Designing a minibinder against a KH domain-containing protein

A lone tyrosine sits among three phenylalanines on the mostly helical face of this target, a KH domain-containing protein from Verrucomicrobiales (the sequence may be just one domain of it). The binder has 68 residues and meets this face mainly with its second and third helices. All structures and outcomes here come from a predictive model, and none has been tested experimentally.

Target: METITAQLKDFIQYIALQFIKDPKMAELRIGHSGDNKVNFRLVLSQPDVATLIGRQGFTASTIRSLAKSAAEREGVKVNLRIHSHEEERQYTASLEAKAME

Starting binder: NNPEFSPEEEERKKNEVIREIRAAKSKEEALEIADKWAKEVGPRMSLKSLIKAGKEVAELLREKKEAQ

Folding the sequences together gives this model.
């Protein structure tokens, strides 16, 4: 049986691929938090981030809404971040700095 | 009370959003329609139907022409 995390990963990837121009730069990273939460980070080229956030944010909002609805079927909370690679590098550096505190 | 729709109603709601997206005059209008559907209909669908319909809607949005 495929896990809800695996189903959400496939779902988010499939939908994102319909909108982005540079799939070879696309990565989907997955983390878990307490309280049954899955944190997705969709890492894209900067132009593709701009595409998803643009158009009044409807594309990003749609992806988030669908992922949230699917996760709720399994009692799972989901968060989706959409980053450029530079933003992702800064994010991971921040997490590493906090872990050293 | 989730899902709230029968399989027949899920299919009807999916076909309705597809029809609305196809009739939209621009890709931005189509995206707004999809976003509203995702927020209003998505939470009331079964997991299997939501995944299938969401993929179908995304494909349709990819095919939508930039009109404005």
């Amino acid at each position: 049986m495929e896990t809800i995390t695996a189903q959400l990963k496939d779902f988010i990837q499939y939908i994102a691929l319909q909108f982005i121009k540079d799939p070879k730069m696309a990565e989907l990273r997955i983390g878990h938090s307490g309280d049954n939460k899955v944190n997705f980070r969709l890492v894209l080229s900067q132009p593709d981030v701009a595409t998803l956030i643009g158009r009044q944010g409807f594309t990003a909002s749609t992806i988030r809404s669908l992922a949230k609805s699917a996760a709720e079927r399994e009692g799972v909370k989901v968060n989706l971040r959409i980053h450029s690679h530079e933003e992702e590098r800064q994010y991971t550096a921040s997490l590493e700095a906090k872990a050293m505190e | 009370n989730n899902p709230e729709f029968s399989p027949e109603e899920e299919e009807r709601k999916k076909n309705e959003v597809i029809r609305e997206i196809r009739a939209a005059k621009s890709k931005e209008e189509a995206l707004e329609i999809a976003d509203k559907w995702a927020k209003e209909v998505g939470p009331r669908m079964s997991l299997k139907s939501l995944i299938k319909a969401g993929k179908e809607v995304a494909e349709l949005l990819r095919e939508k022409k930039e009109a404005q």

Each trial edits the working design, meaning the best one so far, and is compared with it. Edits and numbered positions belong to the binder, while residues written like Tyr14 belong to the target unless marked otherwise.

Trial 1 combines G42E and L50V. The glycine grazes Ser69 and Arg73, and the leucine rests on Ser69 and Ala70. Binding is predicted to be badly impaired. The glutamate gains hydrogen bonds, but the shorter valine trades its contacts for Leu66, so lost nonpolar bulk may contribute.

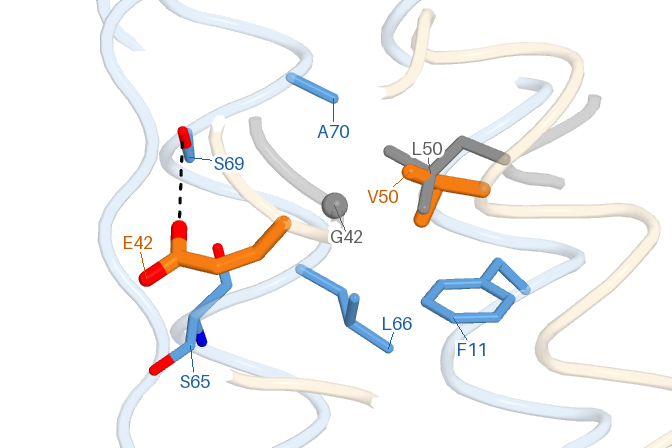
G42E and L50V near Leu66, Ser69 and Ala70, with old side chains gray, new ones orange and target residues blue. Each close-up shows one of several predicted models, with close polar atoms joined by dashes; the text counts only contacts that most of the models share.

Trial 2 makes P43N, S46Q, E59L and R62H. Loop positions 43 and 46 lie by Arg73, position 59 hydrogen-bonds to Tyr14, and 62 touches Gln18. The set is predicted to impair binding severely, and no reliable pose emerges. Leucine cannot keep the Tyr14 hydrogen bond, one possible cause among several.

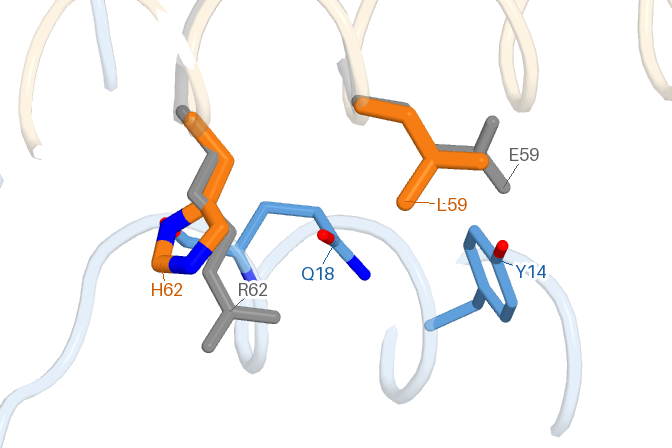
E59L and R62H by Tyr14 and Gln18, with the variant laid onto the earlier pose.

Trial 3 brings E32F, R44K, G54S and L61M. Positions 32 and 61 contact Phe58 and Phe19 respectively, 44 brushes Arg73, and the glycine just reaches Phe11, Ile15 and Leu66. The prediction is impaired binding. The new phenylalanine finds no lasting partner, and the serine presses on Phe11 and Leu66, perhaps crowding them.

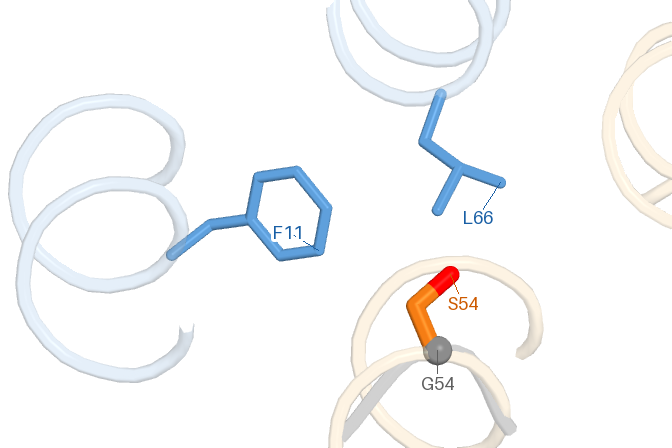
G54S beside Phe11 and Leu66.

Trial 4 tries P3F, D35Y, K55M and E66R. The aspartate touches Phe58 and hydrogen-bonds to Ser61 and Thr62; the lysine pairs with Asp10 and lies along Phe11 and Tyr14. Positions 3 and 66 have no steady partners. These edits are predicted to impair binding. Both interface replacements keep some packing, but the lost hydrogen bonds and salt bridge probably matter more.

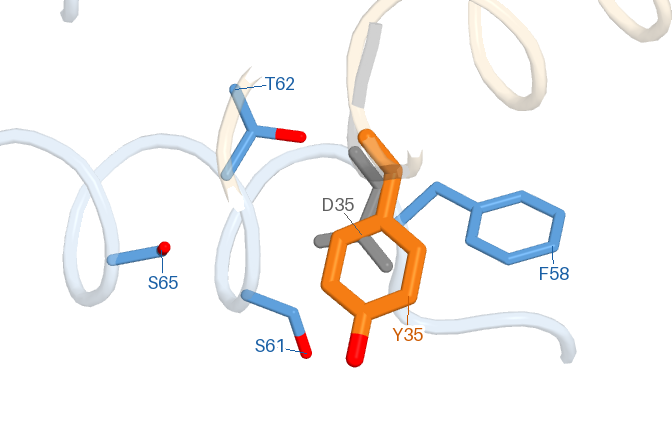
D35Y with Phe58, Ser61, Thr62 and Ser65.

Trial 5 uses P3E, D35E, L50A and E59D, changing the free proline and the partners of Ser61 and Thr62, Ser69 and Ala70, and Tyr14. Again the model predicts impaired binding. Position 59 still bonds to Tyr14, but 35 keeps only Ser61 and the alanine hardly reaches the target, which are likelier causes.

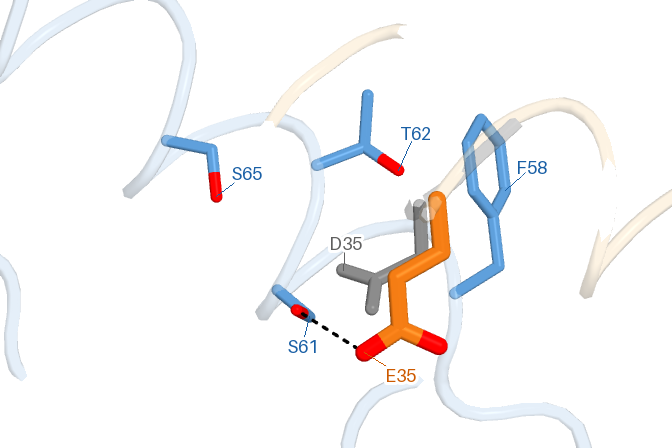
D35E near Ser61 and Thr62.

Trial 6 consists of A38V, M45H, K55L and R62K. The alanine sits against Thr62 and Leu66, the methionine's backbone bonds to Arg73, and the other two hold Asp10 and Gln18. Predicted binding is heavily impaired, with no trustworthy pose. A branched residue in a snug spot and the missing salt bridge are both suspects.

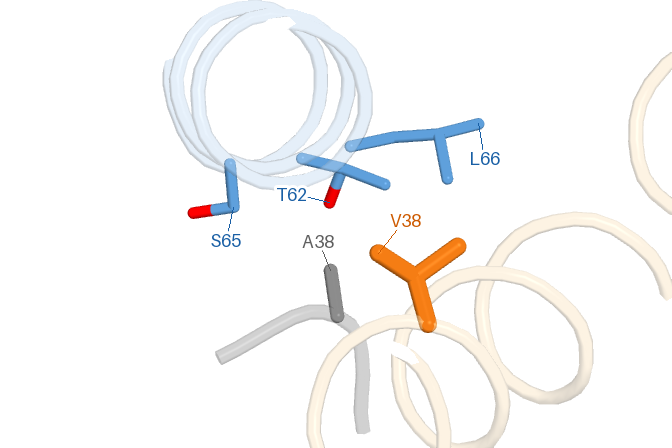
A38V against Thr62, Ser65 and Leu66.

Trial 7 introduces E28K, D35K, E59R and R62K. Position 28 skims Arg55 and Phe58, while the rest meet Ser61 and Thr62, Tyr14, and Gln18. This is predicted to impair binding greatly. Positions 59 and 62 keep their partners, but lysine at 35 makes no hydrogen bonds, possibly because it is too long for those nearby hydroxyls.

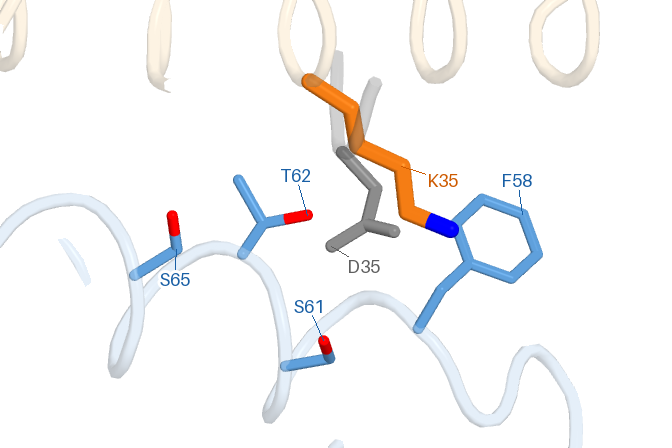
D35K by Phe58, Ser61 and Thr62.

Trial 8 enlarges two alanines with A34V and A58I. The first grazes Thr62, and the second touches Ile15 and Gln18. The pair is predicted to impair binding. The valine settles on Thr62 and the isoleucine adds Phe19 and Leu66, yet positions 31, 32 and 35 lose packing contacts. The extra bulk may shift the second helix.

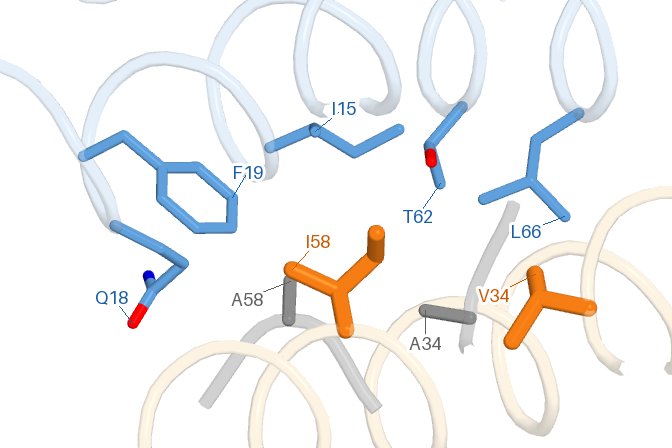
A58I and A34V among Ile15, Gln18, Phe19, Thr62 and Leu66.

Trial 9 is E32D, at a Phe58 contact, plus E66R in the free tail. Predicted binding is essentially unchanged. The aspartate forms a salt bridge with Arg55, which may just offset the contacts lost at positions 31 and 35.

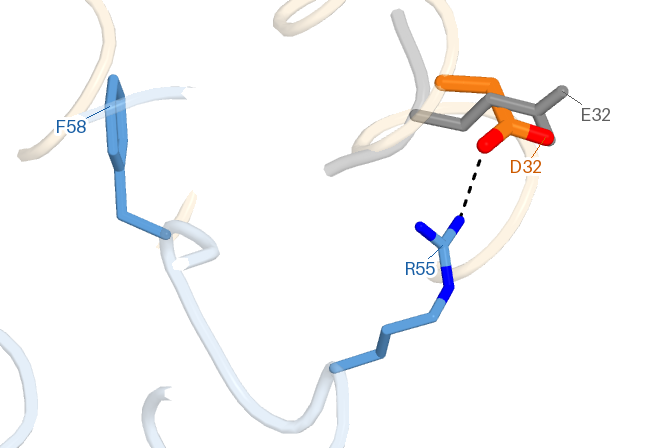
E32D near Arg55 and Phe58.

Trial 10 groups L31F, E32R, A58V and E66F. The first three touch Phe19, Phe58, and Ile15 with Gln18, respectively; the last touches nothing steadily. The model expects about the same binding. The ring at 31 spreads onto Phe58, Thr59 and Thr62, and the valine adds Phe19, but position 35 lets go of Thr62, so gains and losses may cancel. The starting binder remains the working design.

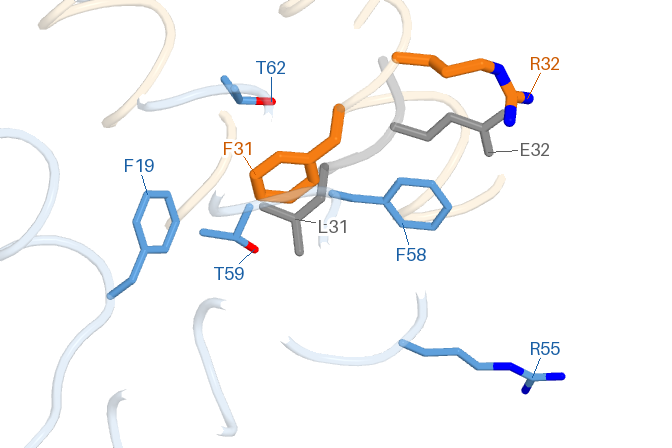
L31F and E32R near Phe19, Phe58 and Thr62.

Trial 11 pairs N2S, which has no steady contact, with G54R, at the glycine facing Phe11, Ile15 and Leu66. A large impairment is predicted, and the binder finds no dependable pose. A long, charged side chain probably cannot fit against this nonpolar patch.

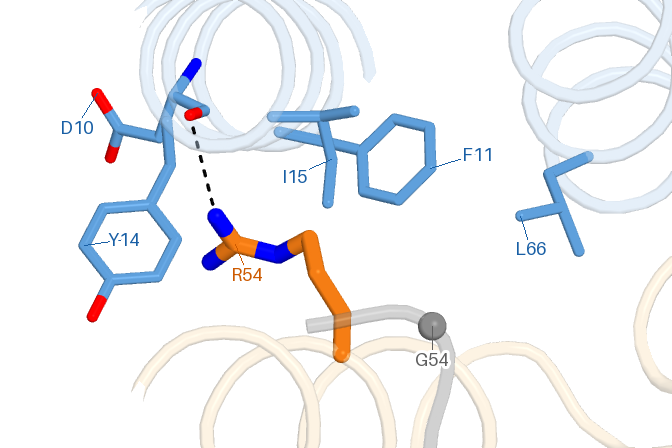
G54R facing Phe11, Ile15 and Leu66.

Trial 12 makes P3W, P43N, I51H and K55W. Position 3 is free, the backbone at 43 bonds to Arg73, and 51 and 55 lie on Phe11, the latter also pairing with Asp10. Binding is predicted to be sharply impaired, again without a credible pose. Two rings may crowd Phe11, and tryptophan cannot replace the lysine's charge.

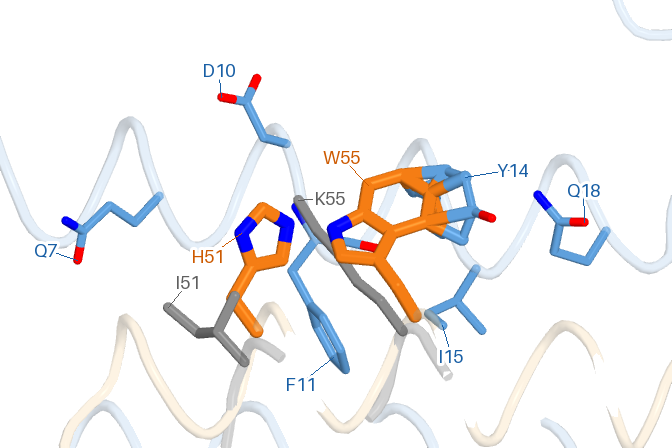
K55W and I51H around Asp10, Phe11 and Tyr14.

Trial 13 combines E32K, at the Phe58 contact, with L47F, whose leucine sits among Ile4, Ala70, Arg73 and Glu74. This is predicted to improve binding, and both edits enter the working design. The lysine still touches Phe58, while the phenylalanine keeps all four neighbors and adds Gln7. The ring plausibly fills that pocket better, though neither edit is tried alone.

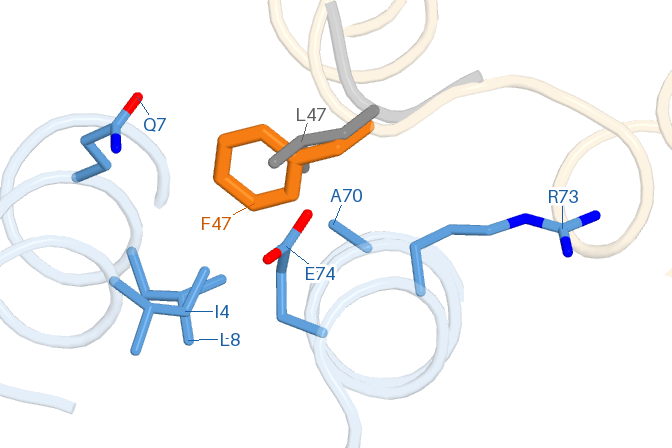
L47F among Ile4, Gln7, Ala70, Arg73 and Glu74.

Trial 14 applies D35M and K55M to the residues bonded to Ser61 and Thr62 and to Asp10. Together they are predicted to impair binding drastically. The methionines touch Ser61 and the Phe11 and Tyr14 rings respectively, but the polar links vanish, suggesting that packing cannot substitute for them.

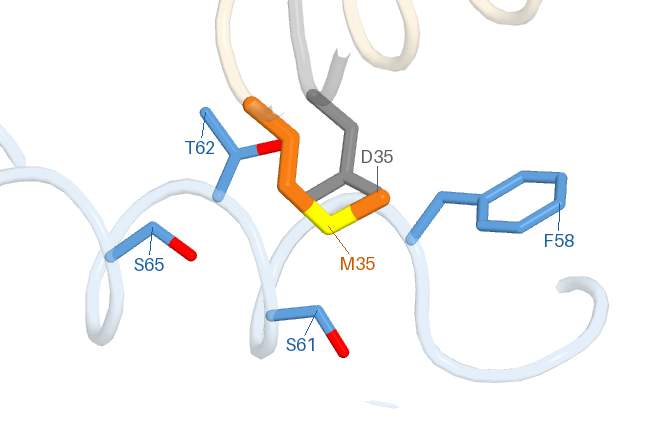
D35M near Ser61 and Thr62.

Trial 15 brings E4P, D35N, G42A and L50F. Position 4 touches Arg73, 35 bonds to Ser61 and Thr62, 42 skims Ser69, and 50 rests on Leu66, Ser69 and Ala70. Predicted binding improves, and all four are carried forward. The proline stays on Arg73, the asparagine bonds to Ser61 and Ser65, the alanine meets Ser69 and Glu72, and the phenylalanine adds Phe11. Fuller packing with hydrogen bonding preserved is a likely explanation, but the credit cannot be divided.

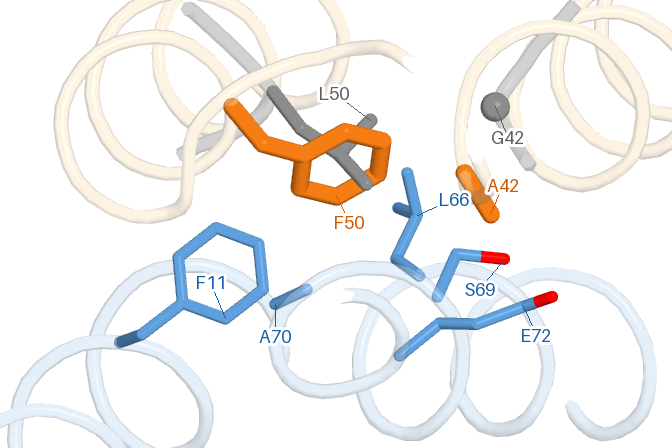
L50F and G42A with Phe11, Leu66, Ser69, Ala70 and Glu72.

Trial 16 tries A58Q, against Ile15 and Gln18, and L61I, against Phe19. The model predicts strongly impaired binding and gives no convincing pose. Glutamine may be too large and polar here, and isoleucine's different branching may also fit poorly.

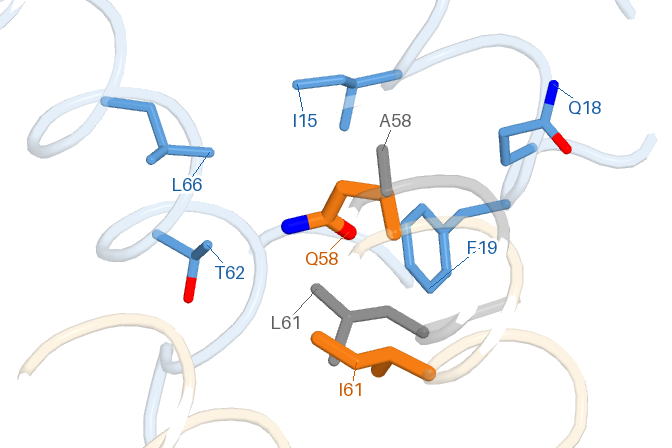
A58Q and L61I by Ile15, Gln18 and Phe19.

Trial 17 uses E28V, A38M, P43Q and F50L. These positions touch Phe58, touch Leu66 and Ser69, graze Glu72 and Arg73, and fill the space by Phe11, respectively. The set is predicted to impair binding substantially. The valine loses Phe58, the methionine stretches to Phe58 and Thr62, and the leucine makes only glancing contact. Possibly the methionine props the surfaces apart as position 50 shrinks.

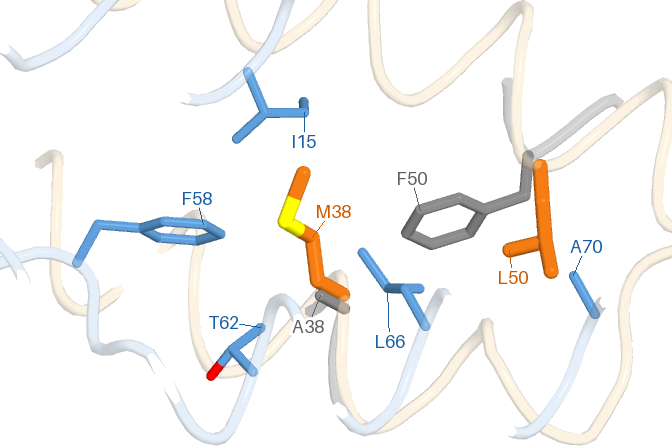
A38M and F50L near Phe58, Thr62, Leu66 and Ala70, with the old binder laid onto the new pose.

Trial 18 swaps two lysines with K39M and K55E. The first brushes Ser65 and Ser69, and the second pairs with Asp10. Predicted binding is seriously impaired. Position 39 remains peripheral, while the glutamate keeps Phe11 and Tyr14 but puts a like charge near Asp10, the likelier problem.

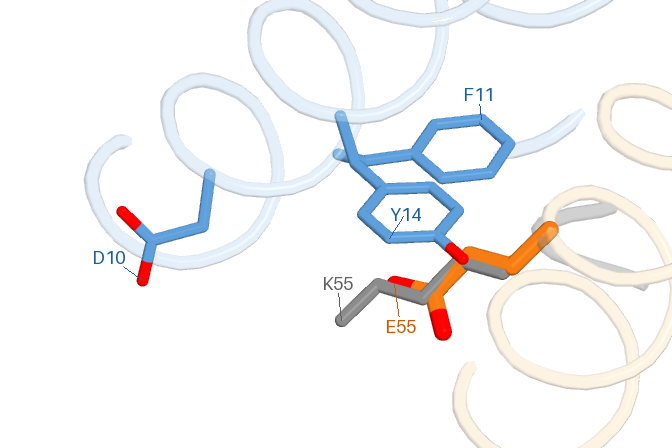
K55E beside Asp10, Phe11 and Tyr14.

The best design overall comes from trial 15 and carries E4P, E32K, D35N, G42A, L47F and L50F. Its interface is modelled with confidence, and it is predicted to bind far better than the start.

Final binder: NNPPFSPEEEERKKNEVIREIRAAKSKEEALKIANKWAKEVAPRMSFKSFIKAGKEVAELLREKKEAQ

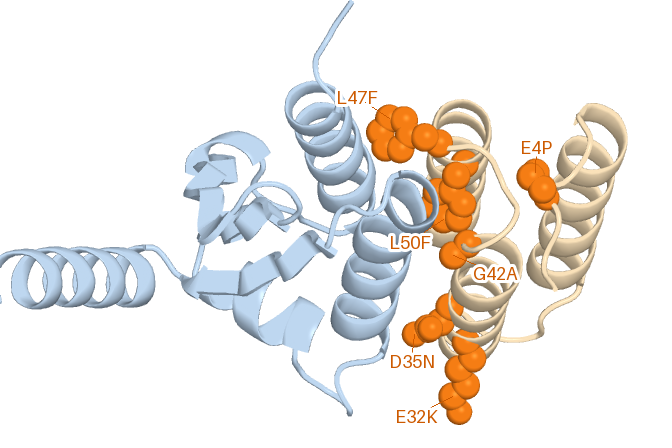
The final complex, with the target pale blue, the binder pale orange and side chains that differ from the start as orange spheres.

For this target, the predictions favor phenylalanine at binder position 47, by Ile4, Leu8 and Ala70, and at 50, by Phe11, Leu66 and Ala70. They favor lysine at 55, which pairs with Asp10 while lying along Phe11 and Tyr14, and a short hydrogen-bonding residue at 35, facing Ser61 and Ser65. Nonpolar residues at 31, 51 and 61 cover the target's phenylalanines, and glutamate at 59 bonds to Tyr14. Small residues suit the close approaches: alanine at 38 and 42, glycine at 54, and alanine or perhaps valine at 58.

The predictions argue against removing the positive charge at 55, lengthening 35, shrinking 50, or adding bulk at 38 and 54. Since every trial changes several residues, these preferences are inferences from recurring patterns.